A tryptophan sits among the helices of this gammaproteobacterial hemerythrin, in a stretch of surface that mixes greasy side chains with charged ones. That surface is our target, and we approach it with a 79-residue helical minibinder, changing one residue at a time and comparing each variant with the best so far, the working design. Nothing here is measured at the bench: the structures and the effects on binding all come from a prediction model.

The target sequence is: MSLLTWSDDRLLGIDSLDDQHKTLVDCINKLVTECRKTETDGPGPSGEKLKKLARLFDDLYTTTKAHFSHEEAMMRDMAYPGYTAHAREHVMLIAELKTSFAKALTQQQCSLTPELLQALKSWLIAHVSHSDRDFAKFFHEKHHTTPLPESESPR

The starting binder is: SPREEFKRRVMAVLEALARRMMKLIQASYKSNKEEADRNYEGGKRERARADADELLVDNKKIARMRLPWMKEEVRKDLA

Backbone model:
Amino acid sequence: MSLLTWSDDRLLGIDSLDDQHKTLVDCINKLVTECRKTETDGPGPSGEKLKKLARLFDDLYTTTKAHFSHEEAMMRDMAYPGYTAHAREHVMLIAELKTSFAKALTQQQCSLTPELLQALKSWLIAHVSHSDRDFAKFFHEKHHTTPLPESESPR
Amino acid sequence: SPREEFKRRVMAVLEALARRMMKLIQASYKSNKEEADRNYEGGKRERARADADELLVDNKKIARMRLPWMKEEVRKDLA
């Protein structure tokens, strides 16, 4: 029936943002799953696994940047008072993603551990659940809409 | 259990990320003050320095508020 991908209480009621958040969580989950896979050739990541992880991380990084740019454009268009603080959170998260990816690209060591990826997932979800929620409240107040998509609550 | 140990290691990574972020915030503040002193004079310098002070306060507040939220998401996800 309906899919509860990362909890209904994290939906903002803004379709484009909700869709992008689901995509981001899926990108991270793919990375976490790939990091946890047991290598058939023995201990440590193979060259093929490192290439796959780098591709998946590049997808995450690119998708995150595009998503943050879209959010920021919406906030600017609506003159959201919290825009500056929100954009600073985006800068902080992007900087950490870039640092983690740069260390992985040193290639003699895989710095993309499942623990790091799970921590970054938790950082993104915390951002959505709090900072994006604050923007969603402003968005719905300006548009006189509910924070949840097509809730059965409204008449 | 392996899941509890993994969760514990994730919490340690969150703490390390928080410490790194605080260091970056302090370094950015110092850089902003130096840039203000280098690029401006008089009232414009004082405005730029005040802006750096405000940014430091705001960034520290954001960083401190987020760590408990990130830990809660780990608990939910790895329950």
């Amino acid at each position: 029936m309906s899919l509860l991908t990362w909890s209904d209480d994290r939906l903002l009621g803004i379709d484009s943002l909700d869709d992008q958040h689901k995509t981001l969580v899926d990108c991270i989950n793919k990375l976490v799953t790939e990091c946890r896979k047991t290598e058939t050739d023995g201990p440590g990541p193979s060259g093929e696994k490192l290439k796959k992880l780098a591709r998946l991380f590049d997808d995450l990084y690119t998708t995150t940047k595009a998503h943050f740019s879209h959010e920021e454009a919406m906030m600017r268009d609506m003159a959201y008072p919290g825009y500056t603080a929100h954009a600073r959170e985006h800068v902080m998260l992007i900087a950490e993603l870039k640092t983690s990816f740069a260390k992985a690209l040193t290639q003699q060591q895989c710095s993309l551990t499942p623990e790091l990826l799970q921590a970054l997932k938790s950082w993104l979800i915390a951002h959505v659940s709090h900072s994006d929620r604050d923007f969603a409240k402003f968005f719905h107040e300006k548009h006189h809409t509910t924070p949840l998509p097509e809730s059965e609550s409204p008449r | 259990s392996p899941r509890e140990e993994f969760k514990r290691r994730v919490m340690a990574v969150l703490e390390a990320l928080a410490r790194r972020m605080m260091k970056l915030i302090q370094a950015s503040y110092k850089s902003n003050k130096e840039e203000a002193d280098r690029n401006y004079e008089g009232g414009k310098r004082e405005r730029a320095r005040a802006d750096a002070d405000e940014l430091l306060v705001d960034n520290k507040k954001i960083a401190r508020m987020r760590l408990p939220w990130m830990k809660e998401e780990v608990r939910k996800d790895l329950a």

At the outset, the binder's first helix lies along target residues including E115, L116 and A119, while its second runs past R88, E89 and H130. Both helices touch the tryptophan, W123.

## Variant 1: R20L

R20L in the binder is expected to lower affinity for the target sharply. R20, on the first helix, forms a salt bridge with the target's E96 and rests against T99. With leucine there, the model finds no convincing placement for the binder. Leucine is shorter and cannot pair with a carboxylate, so this spot probably calls for a long side chain with a polar tip.

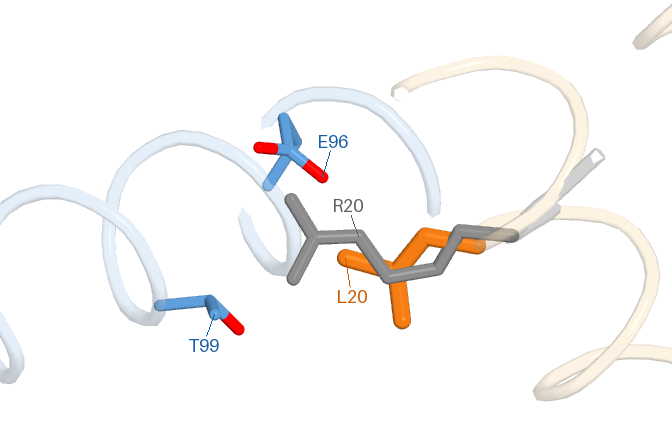
R20L laid onto the earlier pose near E96 and T99, with the old side chain in gray, the new one in orange and target residues in blue. Here and below, any dashes link polar atoms that lie close in one sampled model; the text counts only contacts that most of the models share.

## Variant 2: E41G

Computationally, the binder carrying E41G binds comparably to the working design. Position 41 lies in a loop, and neither glutamate nor glycine makes lasting contact with the target from there. The loop appears to tolerate the extra flexibility, but with nothing gained, E41 stays.

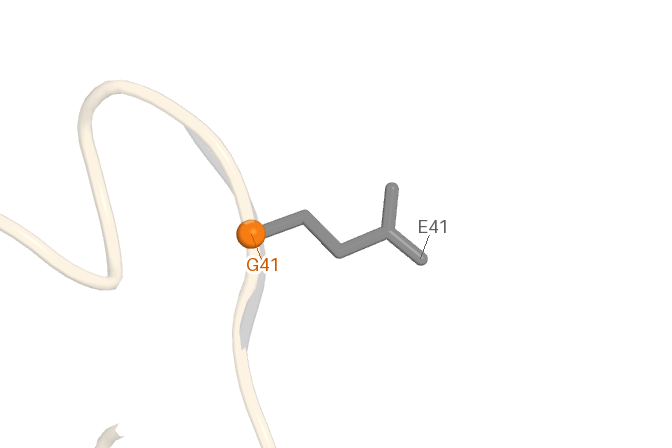
E41G, with the old binder laid onto the new pose and no target residue close enough to draw.

## Variant 3: E73R

It seems from the prediction that E73R is strongly unfavorable to binding. E73, on the second helix, pairs with the target's R10 and leans on S122, I125 and A126. Arginine still touches S122 and I125, but now puts a positive charge beside R10. The binder's D77 also loses its hydrogen bond to Q118, although its N59 picks up contact with R88. Turning attraction into repulsion is the likeliest cause of the drop.

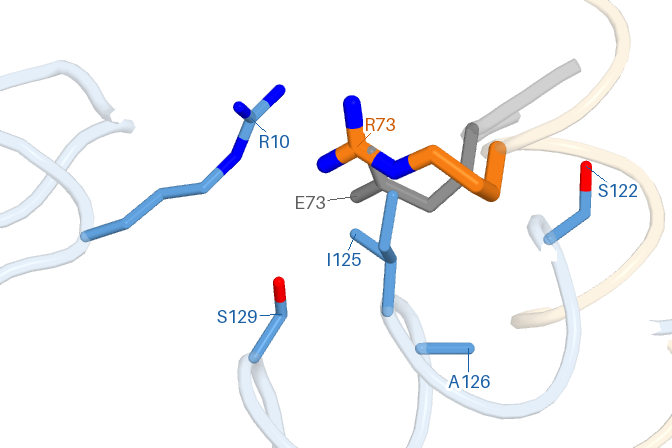
E73R beside the target's R10, S122, I125, A126 and S129.

## Variant 4: K76E

Predicted affinity following K76E is maintained. The binder's K76, about a helical turn beyond position 73, sits close to the like charge of the target's R10, and glutamate converts that encounter into a salt bridge. This looks attractive on paper, but exposed ion pairs compete with water and often add little, which may be the case here. The working design keeps K76.

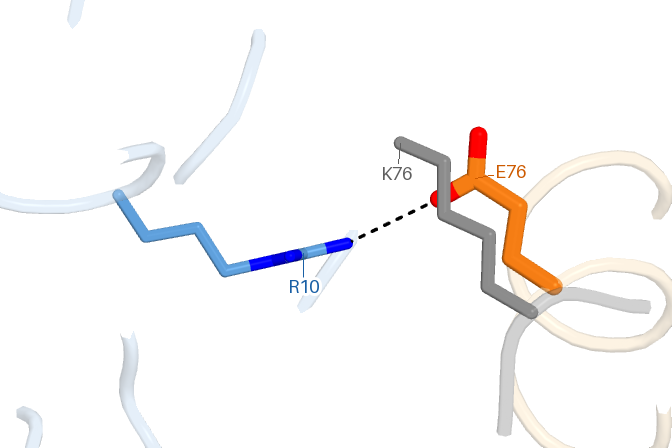
K76E next to the target's R10.

## Variant 5: M21E

If M21E is introduced, the computed verdict for binding is essentially no change. M21, on the first helix, nestles against the target's M92 and W123. Glutamate keeps the M92 contact, plausibly through the hydrocarbon part of its side chain, and lets go of the tryptophan. That particular contact with W123 seems dispensable. The mutation is not carried forward.

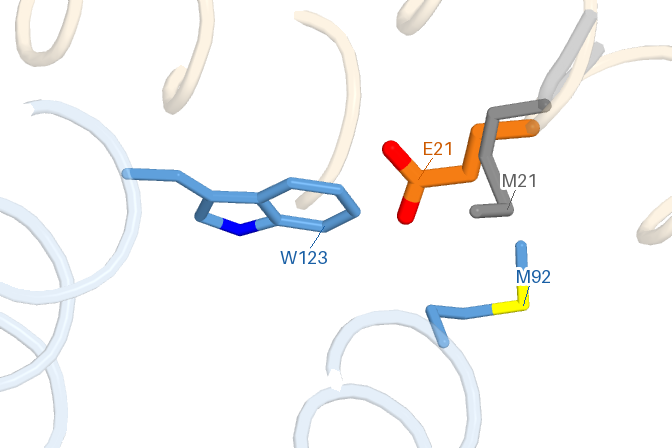
M21E with the target's M92 and W123.

## Variant 6: S28A

S28A is expected to leave affinity for the target intact. Alanine generally suits a helix better than serine does, but neither engages the target steadily from this position on the binder's first helix. The working design is still the starting sequence.

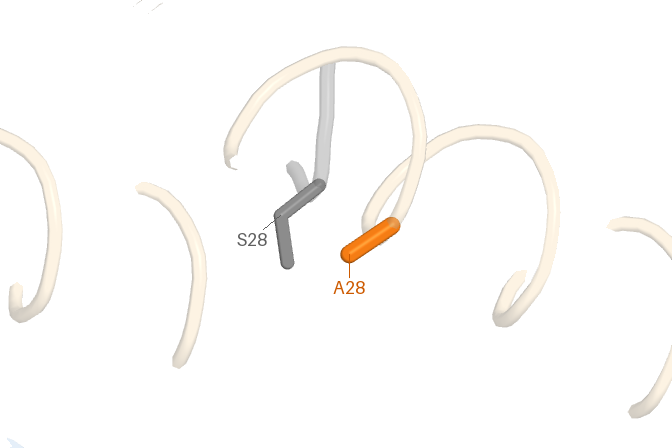
S28A, with no target residue near enough to be shown.

## Variant 7: V74P

In the model, the binder carrying V74P binds far less favorably than the working design. V74 only grazes the target's S122, yet the proline variant has no reliable pose. Proline lacks the backbone hydrogen that a helix needs for its hydrogen bonding, so it may distort the segment carrying the binder's E73 and D77.

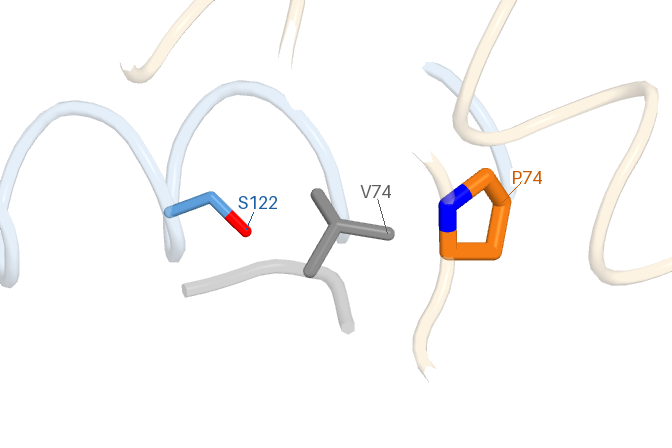
V74P laid onto the earlier pose, near the target's S122.

## Variant 8: F6R

F6R appears, by prediction, to be unfavorable to binding. Near the start of the first helix, F6 lays its ring against the target's P114 and E115. Arginine gives up that packing and ends up near another positive charge, the target's R36. Either effect could account for the loss, and F6 is retained.

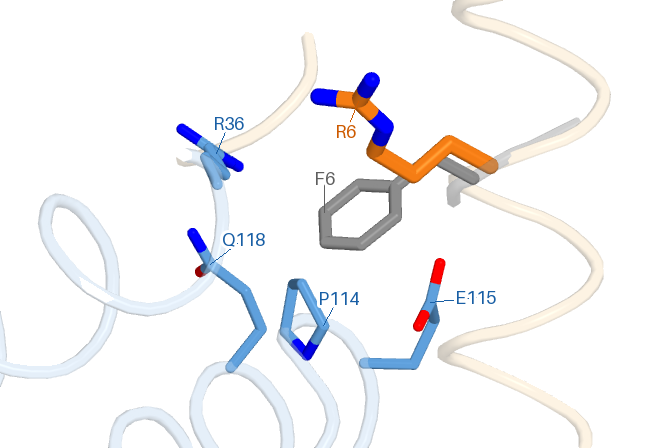
F6R among the target's R36, P114, E115 and Q118.

## Variant 9: E73D

Following E73D, modelled affinity for the target increases. Aspartate keeps the negative charge on a side chain one carbon shorter. It hydrogen bonds to the target's S122 and still packs against S122 and I125, while the R10 salt bridge and the A126 contact drop out of this structure.

The rest of the interface adjusts too. The binder's M21 now touches E96 and its R66 touches L93, whereas its V10 and V13 come away from A119, and V13 from L116 as well. The shorter acid may seat the second helix better against S122, though the gain cannot be pinned on one bond. E73D joins the working design.

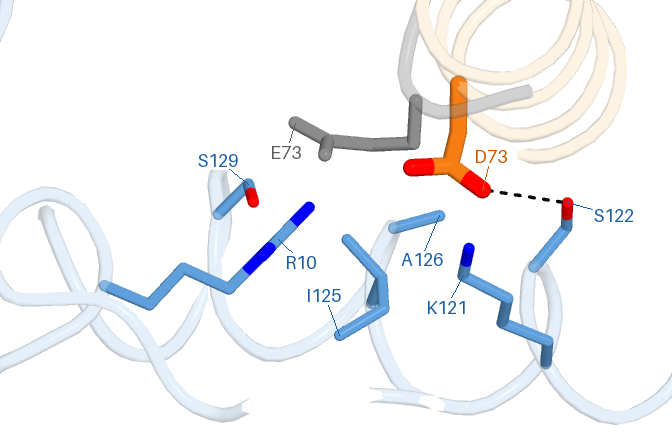
E73D with the target's R10, K121, S122, I125, A126 and S129.

## Variant 10: V74T

With V74T, the predicted verdict for binding is severe impairment. The binder's V74 now brushes the target's Q118 and S122, and threonine, despite its nearly identical shape, leaves the model unable to settle on a complex. Such light contacts don't explain so large an effect. Taken with V74P, the result suggests that valine's nonpolar side chain helps hold this end of the binder in place.

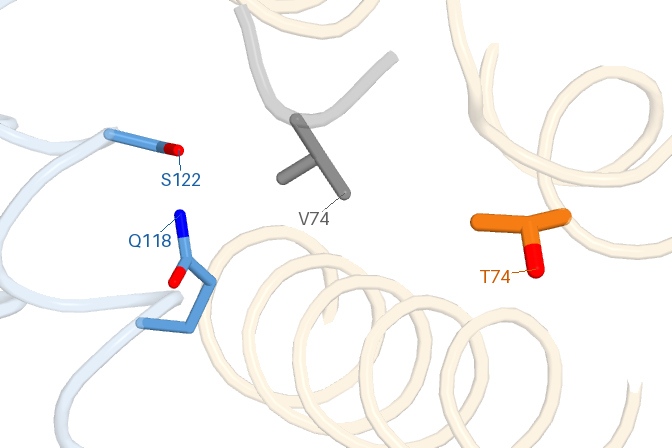
V74T laid onto the earlier pose, beside the target's Q118 and S122.

## Variant 11: I62E

I62E is expected to weaken binding greatly. From the second helix, I62 packs against the target's R88, E89 and M92. Glutamate holds none of these contacts, and the binder shifts. Its V13 and L17 gain packing around A119, but the D58 salt bridge to R88, the R20 hydrogen bond to S100 and the M21 contact with E96 all go. A carboxylate is probably a poor fit between a methionine and another glutamate, even with an arginine nearby.

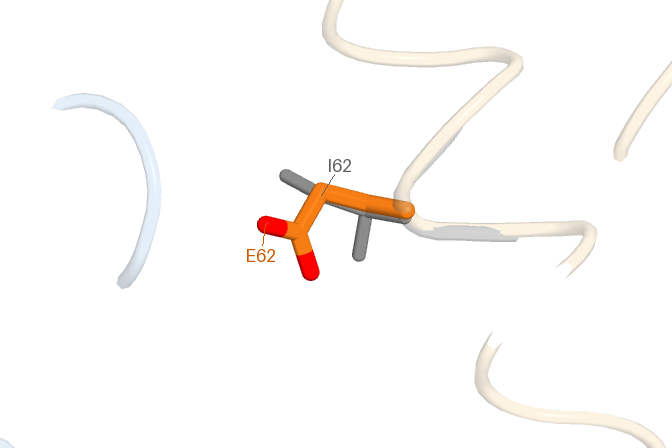
I62E, with the old binder laid onto the new pose and no target residue within drawing range.

## Variant 12: N59I

Computationally, the N59I variant binds much less well than the working design. The binder's N59, a turn before I62, rests on the target's M92. Isoleucine might seem a natural partner for methionine, but no trustworthy pose emerges. Its branching close to the backbone may fit badly here, though without a dependable structure that remains a guess.

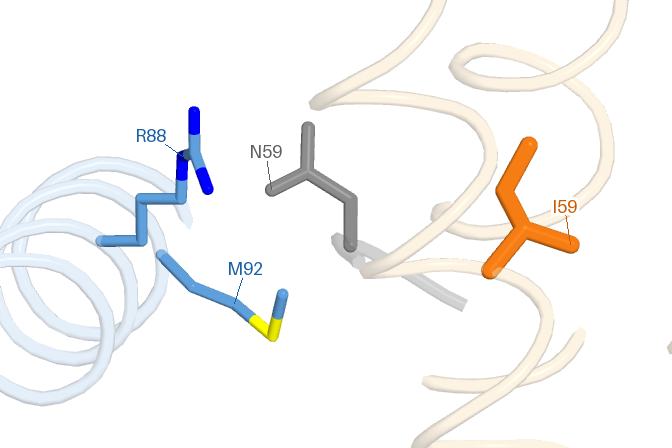
N59I laid onto the earlier pose, near the target's R88 and M92.

## Variant 13: K76I

The prediction suggests that K76I is highly unfavorable to binding. In the current working design, K76 has no persistent contact with the target, and isoleucine makes none either. Elsewhere, the binder's V13 settles onto E115, L116 and A119, while its R20, M21 and R66 lose their links to S100, E96 and L93, respectively. Local contacts don't account for the drop. Since glutamate was tolerated earlier, position 76 may simply need to stay polar.

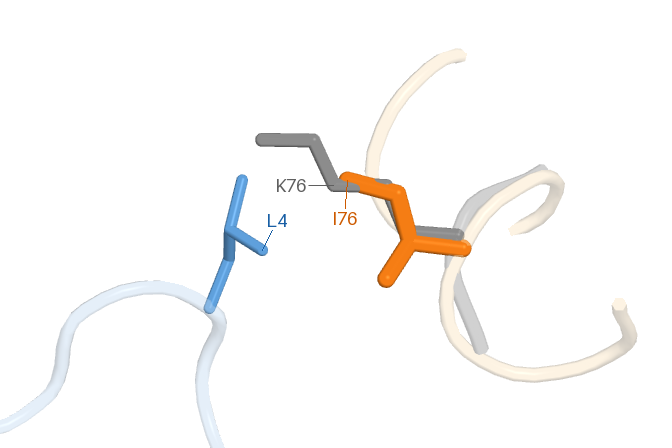
K76I, with the old binder laid onto the new pose and the target's L4 shown.

## Variant 14: L17F

Computed affinity after L17F holds about level with the working design. L17, on the first helix, only skims the target's E96, S100, F101 and A119. The larger phenylalanine packs properly against S100, F101 and L116. Meanwhile the binder's R66 trades its hydrogen bond to the W123 backbone for a salt bridge with E96. Gains and losses may cancel, and L17 stays.

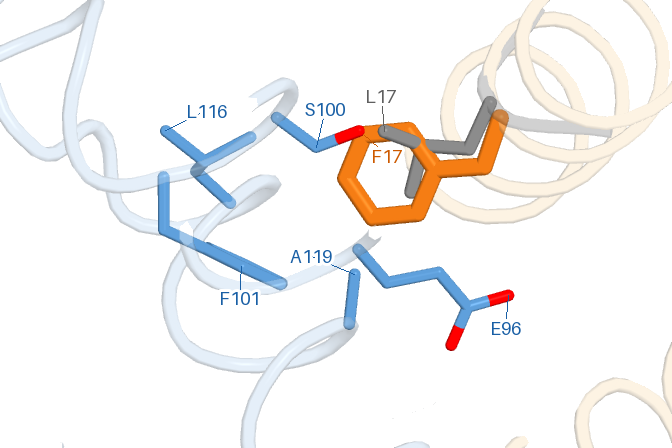
L17F among the target's E96, S100, F101, L116 and A119.

## Variant 15: W69H

If W69H is introduced, the model's verdict for binding is impairment. W69, on the second helix, lies against the target's H130, and histidine keeps that contact with a smaller, more polar ring. The binder's R66 loses both L93 and the W123 backbone, and its M21 leaves E96. New V13 packing and a restored salt bridge from R20 to E96 apparently don't compensate. Tryptophan's broad face may help steady this region, and it remains in the design.

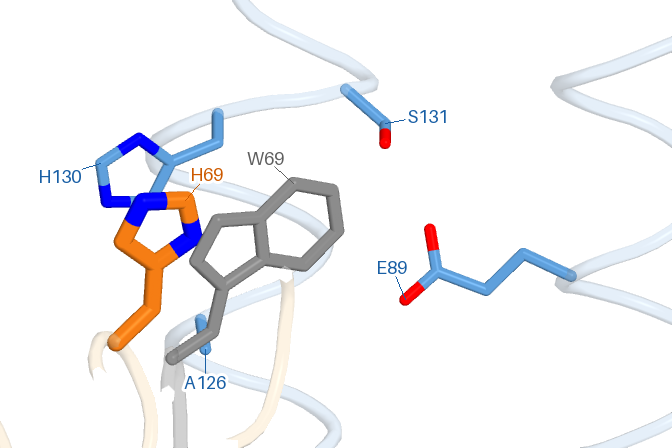
W69H near the target's E89, A126, H130 and S131.

## Variant 16: N59Y

N59Y is expected to raise affinity for the target. Where the binder's asparagine touches M92, tyrosine packs against both M92 and R88, and V13 regains its contact with L116. A flat aromatic ring is a good partner for methionine and arginine alike. The contrast with N59I suggests that shape and reach matter more here than greasiness alone. N59Y joins the working design.

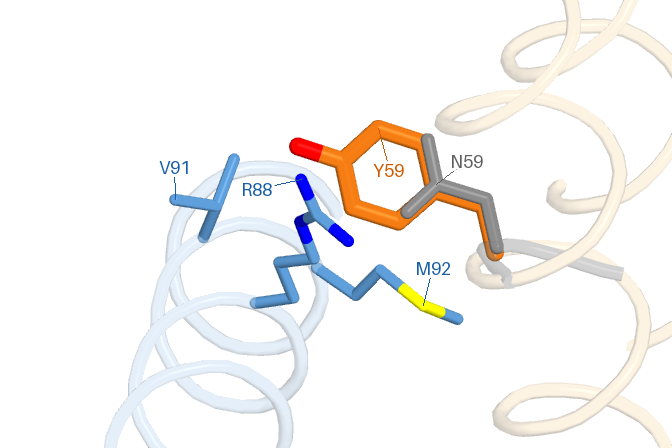
N59Y with the target's R88, V91 and M92.

## What this target wants

The best design overall carries E73D and N59Y. It is predicted to bind far better than the starting binder, with a confidently modelled interface in which D73 both hydrogen bonds to S122 and pairs with the target's R10.

Its sequence is: SPREEFKRRVMAVLEALARRMMKLIQASYKSNKEEADRNYEGGKRERARADADELLVDYKKIARMRLPWMKEDVRKDLA

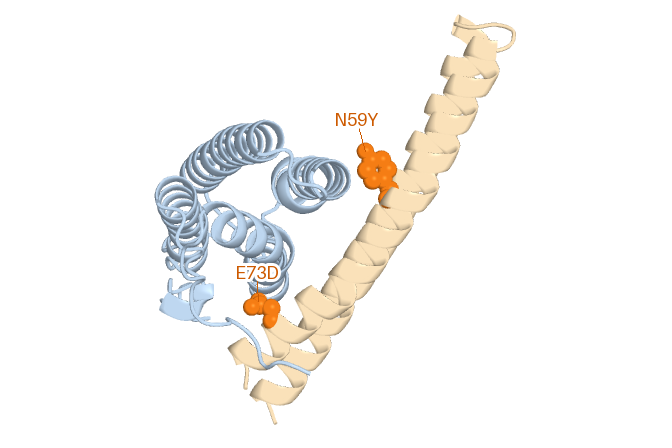
The final complex, with the target in pale blue, the binder in pale orange and the side chains changed from the start as orange spheres.

The predictions favor covering the target's R88 and M92 with an aromatic ring at binder position 59 and a nonpolar side chain at 62. Near the target's S122 and R10, they favor an acid at 73, with aspartate ahead of glutamate. Large aromatics suit position 6, against P114, and position 69, against H130. Position 20 does better with arginine than leucine, reaching E96 in some structures and S100 in others. The binder's R9, D58, R66 and D77 also pair with the target's E115, R88, E89 and K121, respectively, although no variant tests them.

The model disfavors a positive charge at binder position 6 or 73, an acid at 62, isoleucine at 59 or 76, and proline or threonine in place of V74. Positions 17, 21, 28 and 41 accept the substitutions tried, without predicted benefit. For this target, the predictions favor matching each side chain's shape and charge to its neighbors, and taking care even with residues at the edge of the interface.